Designing a minibinder against a charged and hydrophobic site on RecX

A surface that mixes arginines and glutamates with methionines, aromatic rings and exposed loop backbone poses an awkward chemical problem: a binder has to cover the nonpolar parts without stranding polar groups away from water. The site considered here, on the regulatory protein RecX from Bacteroidales, was such a surface. Every structure and every effect on binding described below was computed, not measured.

Target sequence: MGEYTEQRNRDFMAAYRREMRAMFAKGEEMNVERIIARVVEQEAPGYYVSYRYARRAVGDLMERGVIDRYDGGLRRHSRRDMMIEIGRKCAERMRERGMGLGQALTDVLVSERASSFFMTRAYARQLFYRMGKNRKIK

Starting binder, 76 residues: SKKKEELRFDIIVLIINLIVIFTGKKSVSLKFLQEVYKKTEKNNEKELEEYIEQLREAMANGDAELLIKTVKEILK

In silico complex, binder last:
């Protein structure tokens, strides 16, 4: 299923275009690597994952104690990092509001912005070149 | 207008992407891009859309000649 991946890619490229516009307006040098580095650290509109996949992944992380064991910052480089972030937001809702995991996860996926796109710069660079070659339809 | 401004910036985005992809350079001269942007002020929306389609075709086909031709037309 490419539905979530396609939406994430569209949102990433939209953020890239906004960053280019901001840099151009400020008179900054148009450096692709700098633009990518800035955009991968930006907040994303969402998590781009299905409820079913996230329910399984977050449930597994909670069962293994990973959500509770965390004592440092996420690098936000991977799907696993994303699931840990989602899981923490779920755990907070379960503790503070008495929600079940399903209720908490639904609320997080519907209402929360993600802290980033959860991509490495290398992955984002590959995406940029791939999207450039596939821009046949406006 | 807002539509025209967006089309003019779409041209800038396409030119940057084409140059980066075709040459492997990591950046494009701001002075050059500012000149292109300035020159597009004279064009109407139909002309800008035509440039955009030419640039998209250059991307799709890897056509460096079409990229160069289009940029020269804009800068006349």

Each variant was compared with the parent sequence, meaning the best design up to that point, and its replacements were kept only if it scored higher. Replacements always refer to the binder.

Ile21→Met changed a helix 1 residue that rested against the target's Tyr129. The variant scored level with the parent sequence. Methionine met the same ring, so a more flexible hydrophobic side chain apparently did the same job.

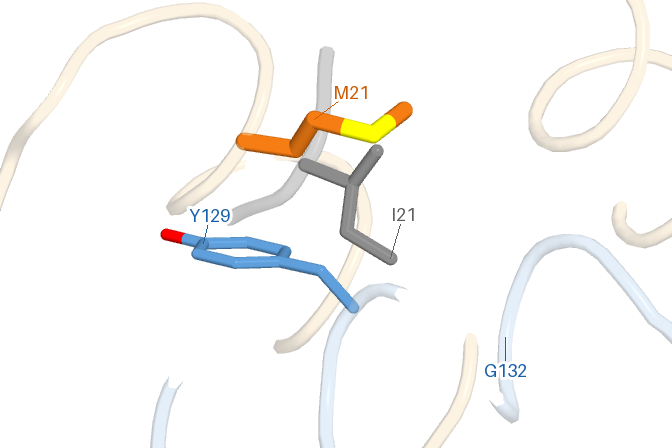
Ile21→Met, with the old side chain in gray, the new one in orange, and the target's Tyr129 and Gly132 in blue. These views use one predicted model apiece and draw its polar contacts as dashes; the text counts only contacts that most of the models share.

Ile21→Tyr put an aromatic ring at that same contact with target Tyr129. Predicted affinity was essentially unchanged. The tyrosine kept the contact and also reached the target's Lys133, but the extra reach brought no evident benefit, and Ile21 stayed.

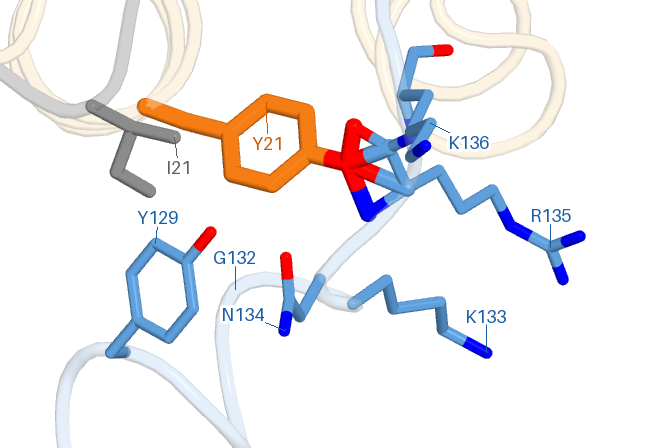
Ile21→Tyr beside the target's Tyr129 and the stretch from Gly132 to Lys136.

Glu5→Asp/Ser27→Arg altered a helix 1 residue that grazed the target's Arg21 and a loop residue lying against its Glu29 and Asn31. The pair made no real difference to the score. Asp5 still grazed Arg21, while Arg27 kept the serine's contacts and added a salt bridge to Glu29. Surface salt bridges often barely repay the cost of displacing water, which may have been the case here.

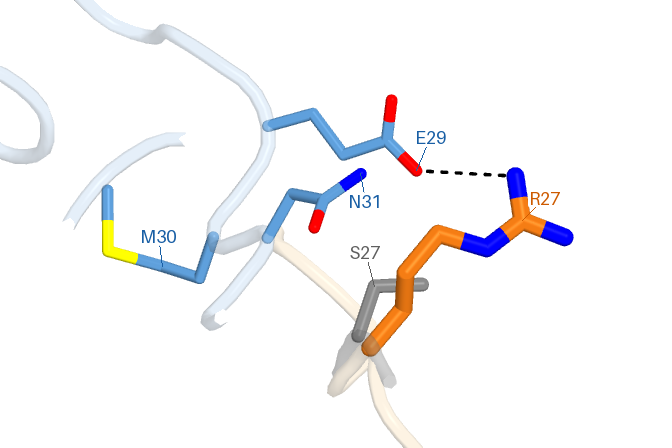
Ser27→Arg next to the target's Glu29, Met30 and Asn31.

Asp10→Ile replaced a helix 1 carboxylate that formed a salt bridge with the target's Arg17. This variant scored below the parent sequence. It could not be placed reliably on the target, so its contacts were unknown, but isoleucine cannot pair with arginine, and losing that pairing was a plausible cause.

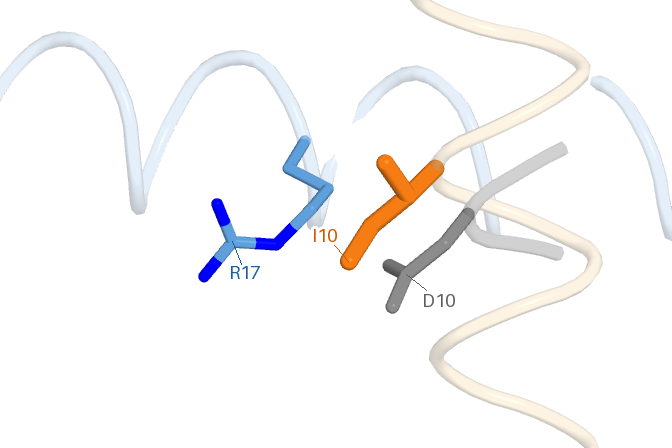
Asp10→Ile and the target's Arg17.

Glu6→Arg, a turn earlier on helix 1, reversed the charge of a residue that bridged the target's Arg17 and Arg21. Predicted affinity was lower. No trustworthy bound arrangement emerged, probably because attraction to those arginines had given way to repulsion.

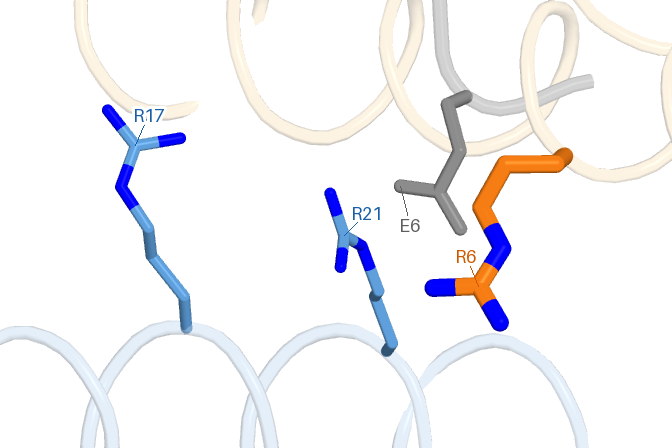
Glu6→Arg with the target's Arg17 and Arg21.

Glu6→Tyr/Asp10→Tyr exchanged both acids facing the target's Arg17, of which Glu6 also paired with Arg21, for neutral rings. The result was inferior by the score, and its position on the target was uncertain. Tyrosine can stack against arginine, but that seemed a poor substitute for charge pairing here. The effects of the two replacements could not be separated.

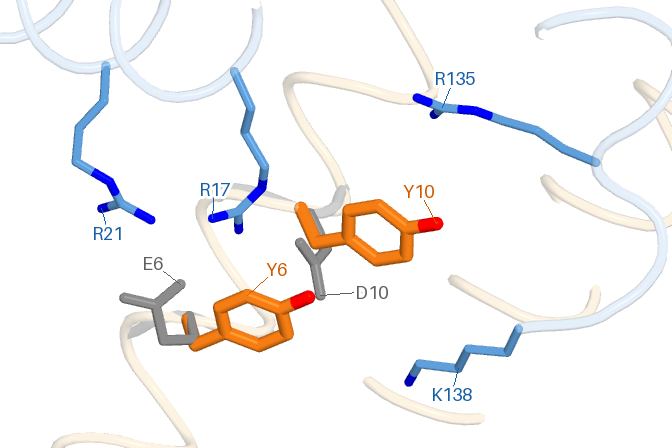
Glu6→Tyr/Asp10→Tyr laid onto the parent's pose, with target residues Arg17, Arg21, Arg135 and Lys138.

Ser27→Ala removed the hydroxyl from the loop residue touching the target's Glu29 and Asn31. It scored about the same as the parent sequence. Alanine touched both residues too, suggesting that the hydroxyl mattered little in this setting.

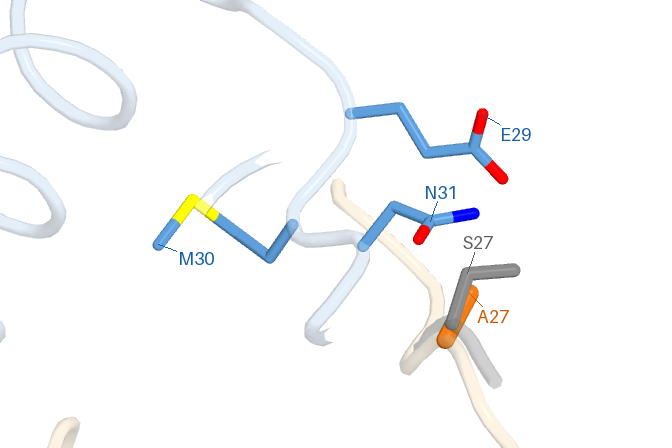
Ser27→Ala alongside target residues Glu29, Met30 and Asn31.

Lys25→Glu/Glu53→Leu changed a loop position and a helix 3 position, neither in steady contact with the target. The variant scored above the parent sequence, and both replacements were carried forward. Neither new residue made steady contact either, so the contacts did not explain the gain. A better charge distribution or a more stable helix was possible, but neither replacement could be credited alone.

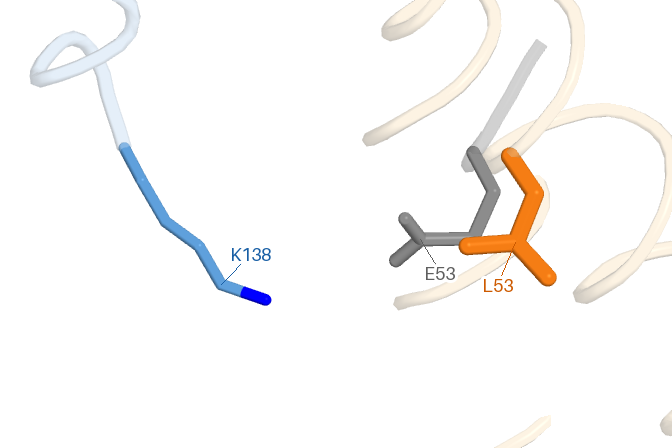
Glu53→Leu with the target's Lys138.

Glu6→Arg was then tried in the new parent sequence, where the glutamate still paired with target Arg17 and Arg21. Predicted affinity was again lower, and the complex was again poorly defined. The newly adopted replacements evidently did not make up for a positive charge facing the arginines.

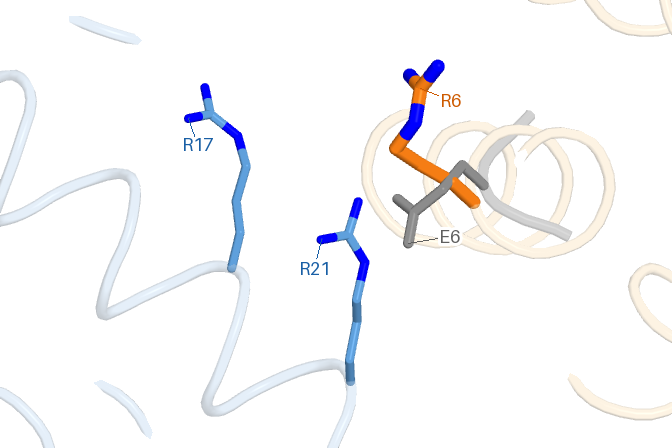
Glu6→Arg in the updated parent, near the target's Arg17 and Arg21.

Glu5→Arg reversed the neighboring helix 1 charge, which only brushed the target's Arg21. The variant was inferior by the score. Arg5 had no steady partner, and elsewhere the binder's Lys26 stopped packing against target Glu33. Since aspartate had been tolerated here in a double replacement, negative charge near the target's arginines may have helped even without close contact.

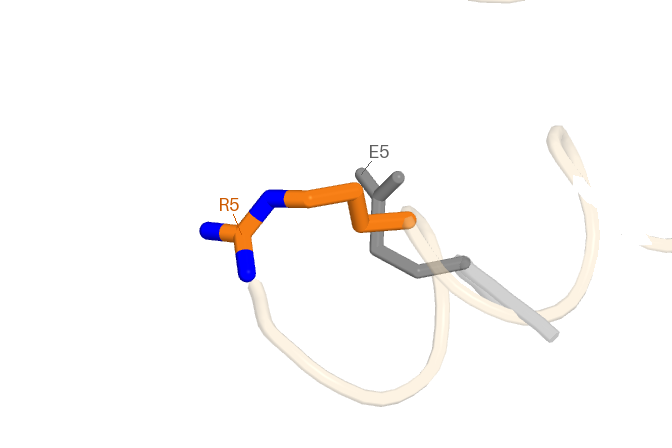
Glu5→Arg, with no target residue close enough to be drawn.

Lys38→Glu reversed a charge on helix 2 at a position with no steady target contact. The score hardly moved. Glutamate found no partner either, consistent with a position outside the interface.

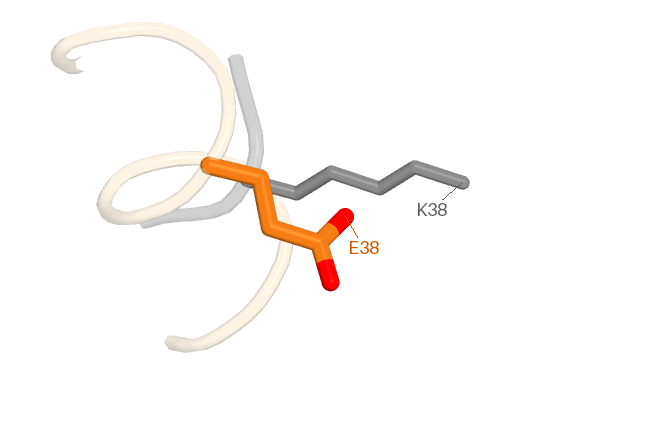
Lys38→Glu, with no target residue within drawing range.

Asp10→Pro/Ser27→Asp replaced the helix 1 partner of target Arg17, along with the loop serine that lay against target Glu29 and Asn31 and by now hydrogen-bonded to Glu29. Predicted affinity was far lower, and no dependable model of the complex was obtained. Proline removed a carboxylate and probably disrupted the helix, while Asp27 may have repelled Glu29. Either or both could have accounted for the large drop.

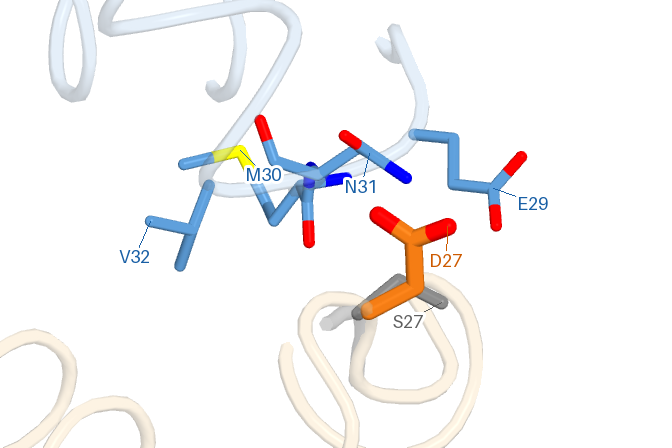
Ser27→Asp laid onto the parent's pose, beside target residues Glu29 through Val32.

Glu6→Leu put an uncharged side chain of similar size in place of the acid bridging target Arg17 and Arg21. It scored below the parent sequence, with its binding mode unresolved. Leucine introduced no positive charge, so repulsion alone could not explain the results at this position. The carboxylate itself appeared to matter.

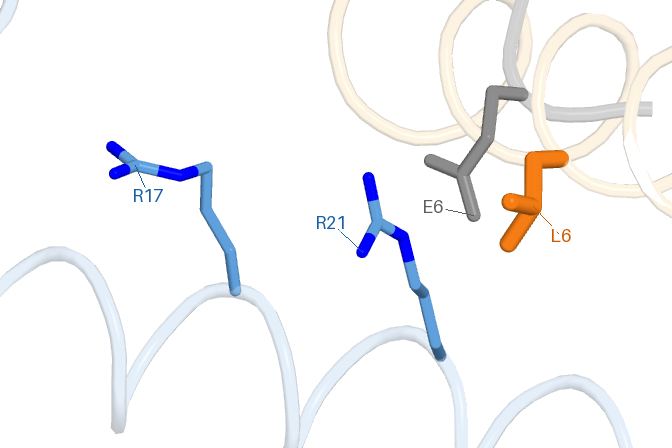
Glu6→Leu near target residues Arg17 and Arg21.

Glu6→Arg/Arg56→Lys combined the charge reversal opposite target Arg17 and Arg21 with a conservative change to a helix 3 residue that lightly touched target Arg135. This variant was inferior by the score and could not be positioned with confidence. Glu6→Arg alone had already lowered the score, so it was the likely cause, and Lys56 did not rescue it.

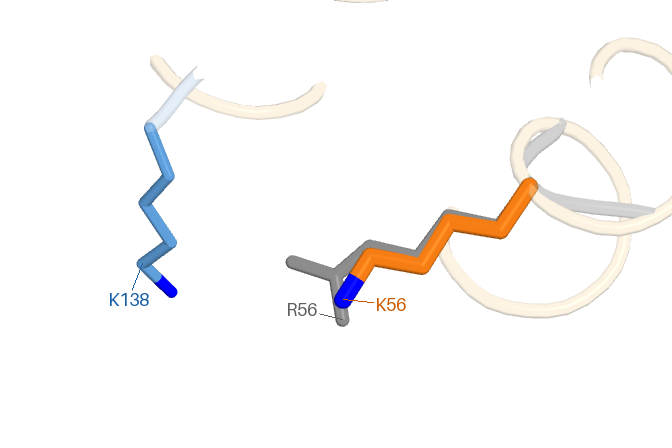
Arg56→Lys laid onto the parent's pose, with the target's Lys138.

Phe9→Tyr added a hydroxyl to a helix 1 ring nestled among the target's Arg17, Met20, Arg21 and Phe24. Predicted affinity was about the same, although the binder shifted. Tyr9 lay against target Arg21, Phe24 and Ala25, and the binder's Ile12, Val13 and Val20 gained contacts with target Phe24, Arg17 and Phe128, respectively. Meanwhile, binder Glu6 and Asp10 lost their salt bridges to Arg17, and binder Asn17 left Phe128. New packing may have offset the lost interactions, and Phe9 was retained.

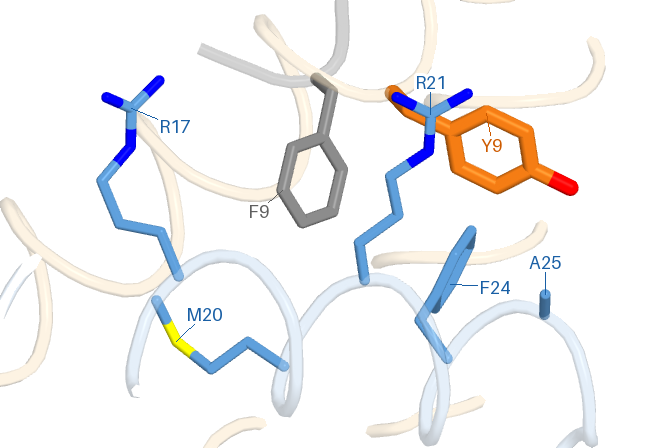
Phe9→Tyr among the target's Arg17, Met20, Arg21, Phe24 and Ala25.

Lys26→Ser shortened a loop residue whose backbone hydrogen-bonded to that of target Val32. The lysine side chain packed and formed a salt bridge with target Glu33, but also sat near the like charge of target Arg125. The variant was superior by the score and became the parent sequence. Ser26 kept only the backbone bond, while the binder's Ser27 traded packing against target Asn31 for a hydrogen bond to it. Relief of repulsion, or a better seated loop, may have outweighed the lost salt bridge.

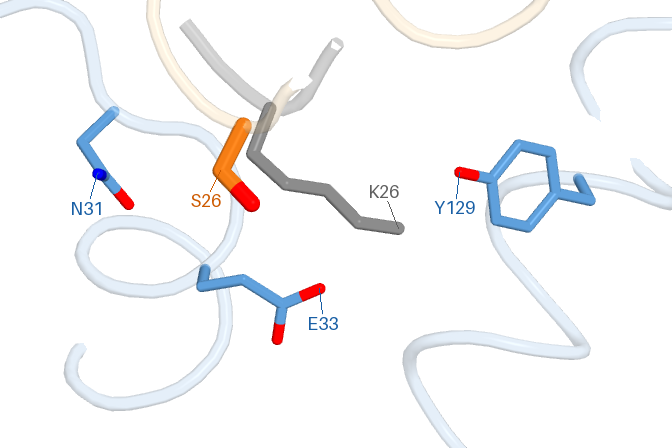
Lys26→Ser with the target's Asn31, Glu33 and Tyr129.

Ile16→Phe enlarged a helix 1 residue in contact with the target's Met20 and Met30. Predicted affinity was far higher, and the replacement was kept. The ring held both methionines and extended to target Asn31, Val32 and Ile35. Along the same helix, Glu6 gained a hydrogen bond involving backbone with target Arg17, Asn17 met target Tyr16, and Ile21 met target Phe128. Phenylalanine probably filled a hydrophobic hollow that isoleucine had only partly occupied, letting the helix sit more snugly.

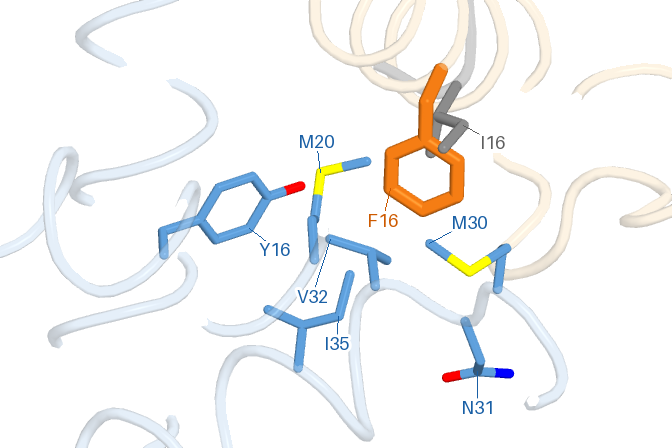
Ile16→Phe among the target's Tyr16, Met20, Met30, Asn31, Val32 and Ile35.

Ala58→Val added bulk at a helix 3 position that made no steady contact with the target. It scored on a par with the parent sequence and was not kept. Valine did not engage the target either, which probably explained the indifference.

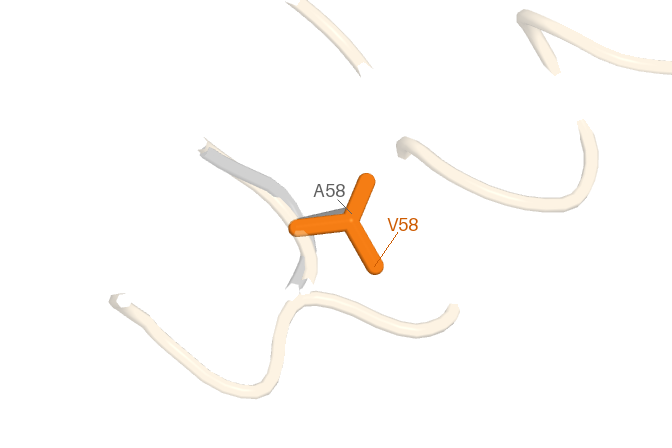
Ala58→Val, with no target residue near enough to show.

The best design overall carried Ile16→Phe/Lys25→Glu/Lys26→Ser/Glu53→Leu. It scored far above the starting binder, and its interface was predicted with confidence.

Final sequence: SKKKEELRFDIIVLIFNLIVIFTGESSVSLKFLQEVYKKTEKNNEKELEEYILQLREAMANGDAELLIKTVKEILK

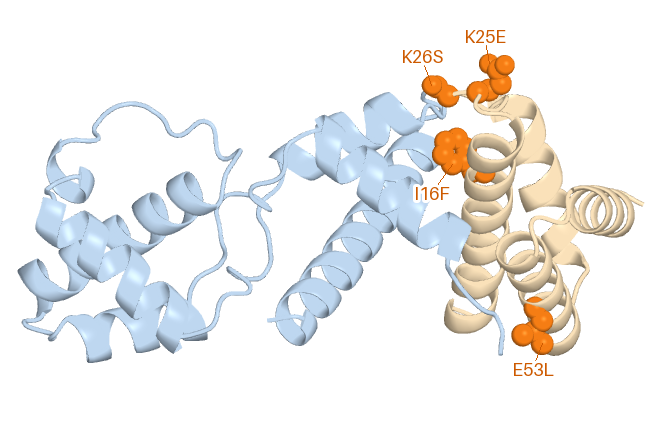
The whole final complex, with the target in pale blue, the binder in pale orange, and side chains that differ from the start as orange spheres.

Taken together, the predictions favored a first helix with an acidic patch and a largely hydrophobic face. Binder positions 6 and 10 did best with carboxylates, Glu6 facing the target's Arg17 and Arg21 and Asp10 facing Arg17. Position 16 did much better with an aromatic ring reaching from target Met20 and Met30 to Val32 and Ile35. Position 9 accepted phenylalanine or tyrosine beside target Phe24, and position 21 accepted isoleucine, methionine or tyrosine against target Tyr129. The binder's Val13, Asn17 and Val20 completed that face, while its Leu30, Leu33, Gln34 and Tyr37 covered target Phe24 and Met30 from helix 2, though none of these was varied.

In the loop, the modelled interface relied on backbone hydrogen bonds from binder positions 26 and 28 to target Val32 and Met30. Serine was preferred over lysine at 26, and serine, alanine or arginine was tolerated at 27. The predictions argued against positive charge at binder positions 5 and 6 and against hydrophobic or aromatic substitutes for the acids at 6 and 10, and most strongly against proline at 10 combined with an acid at 27.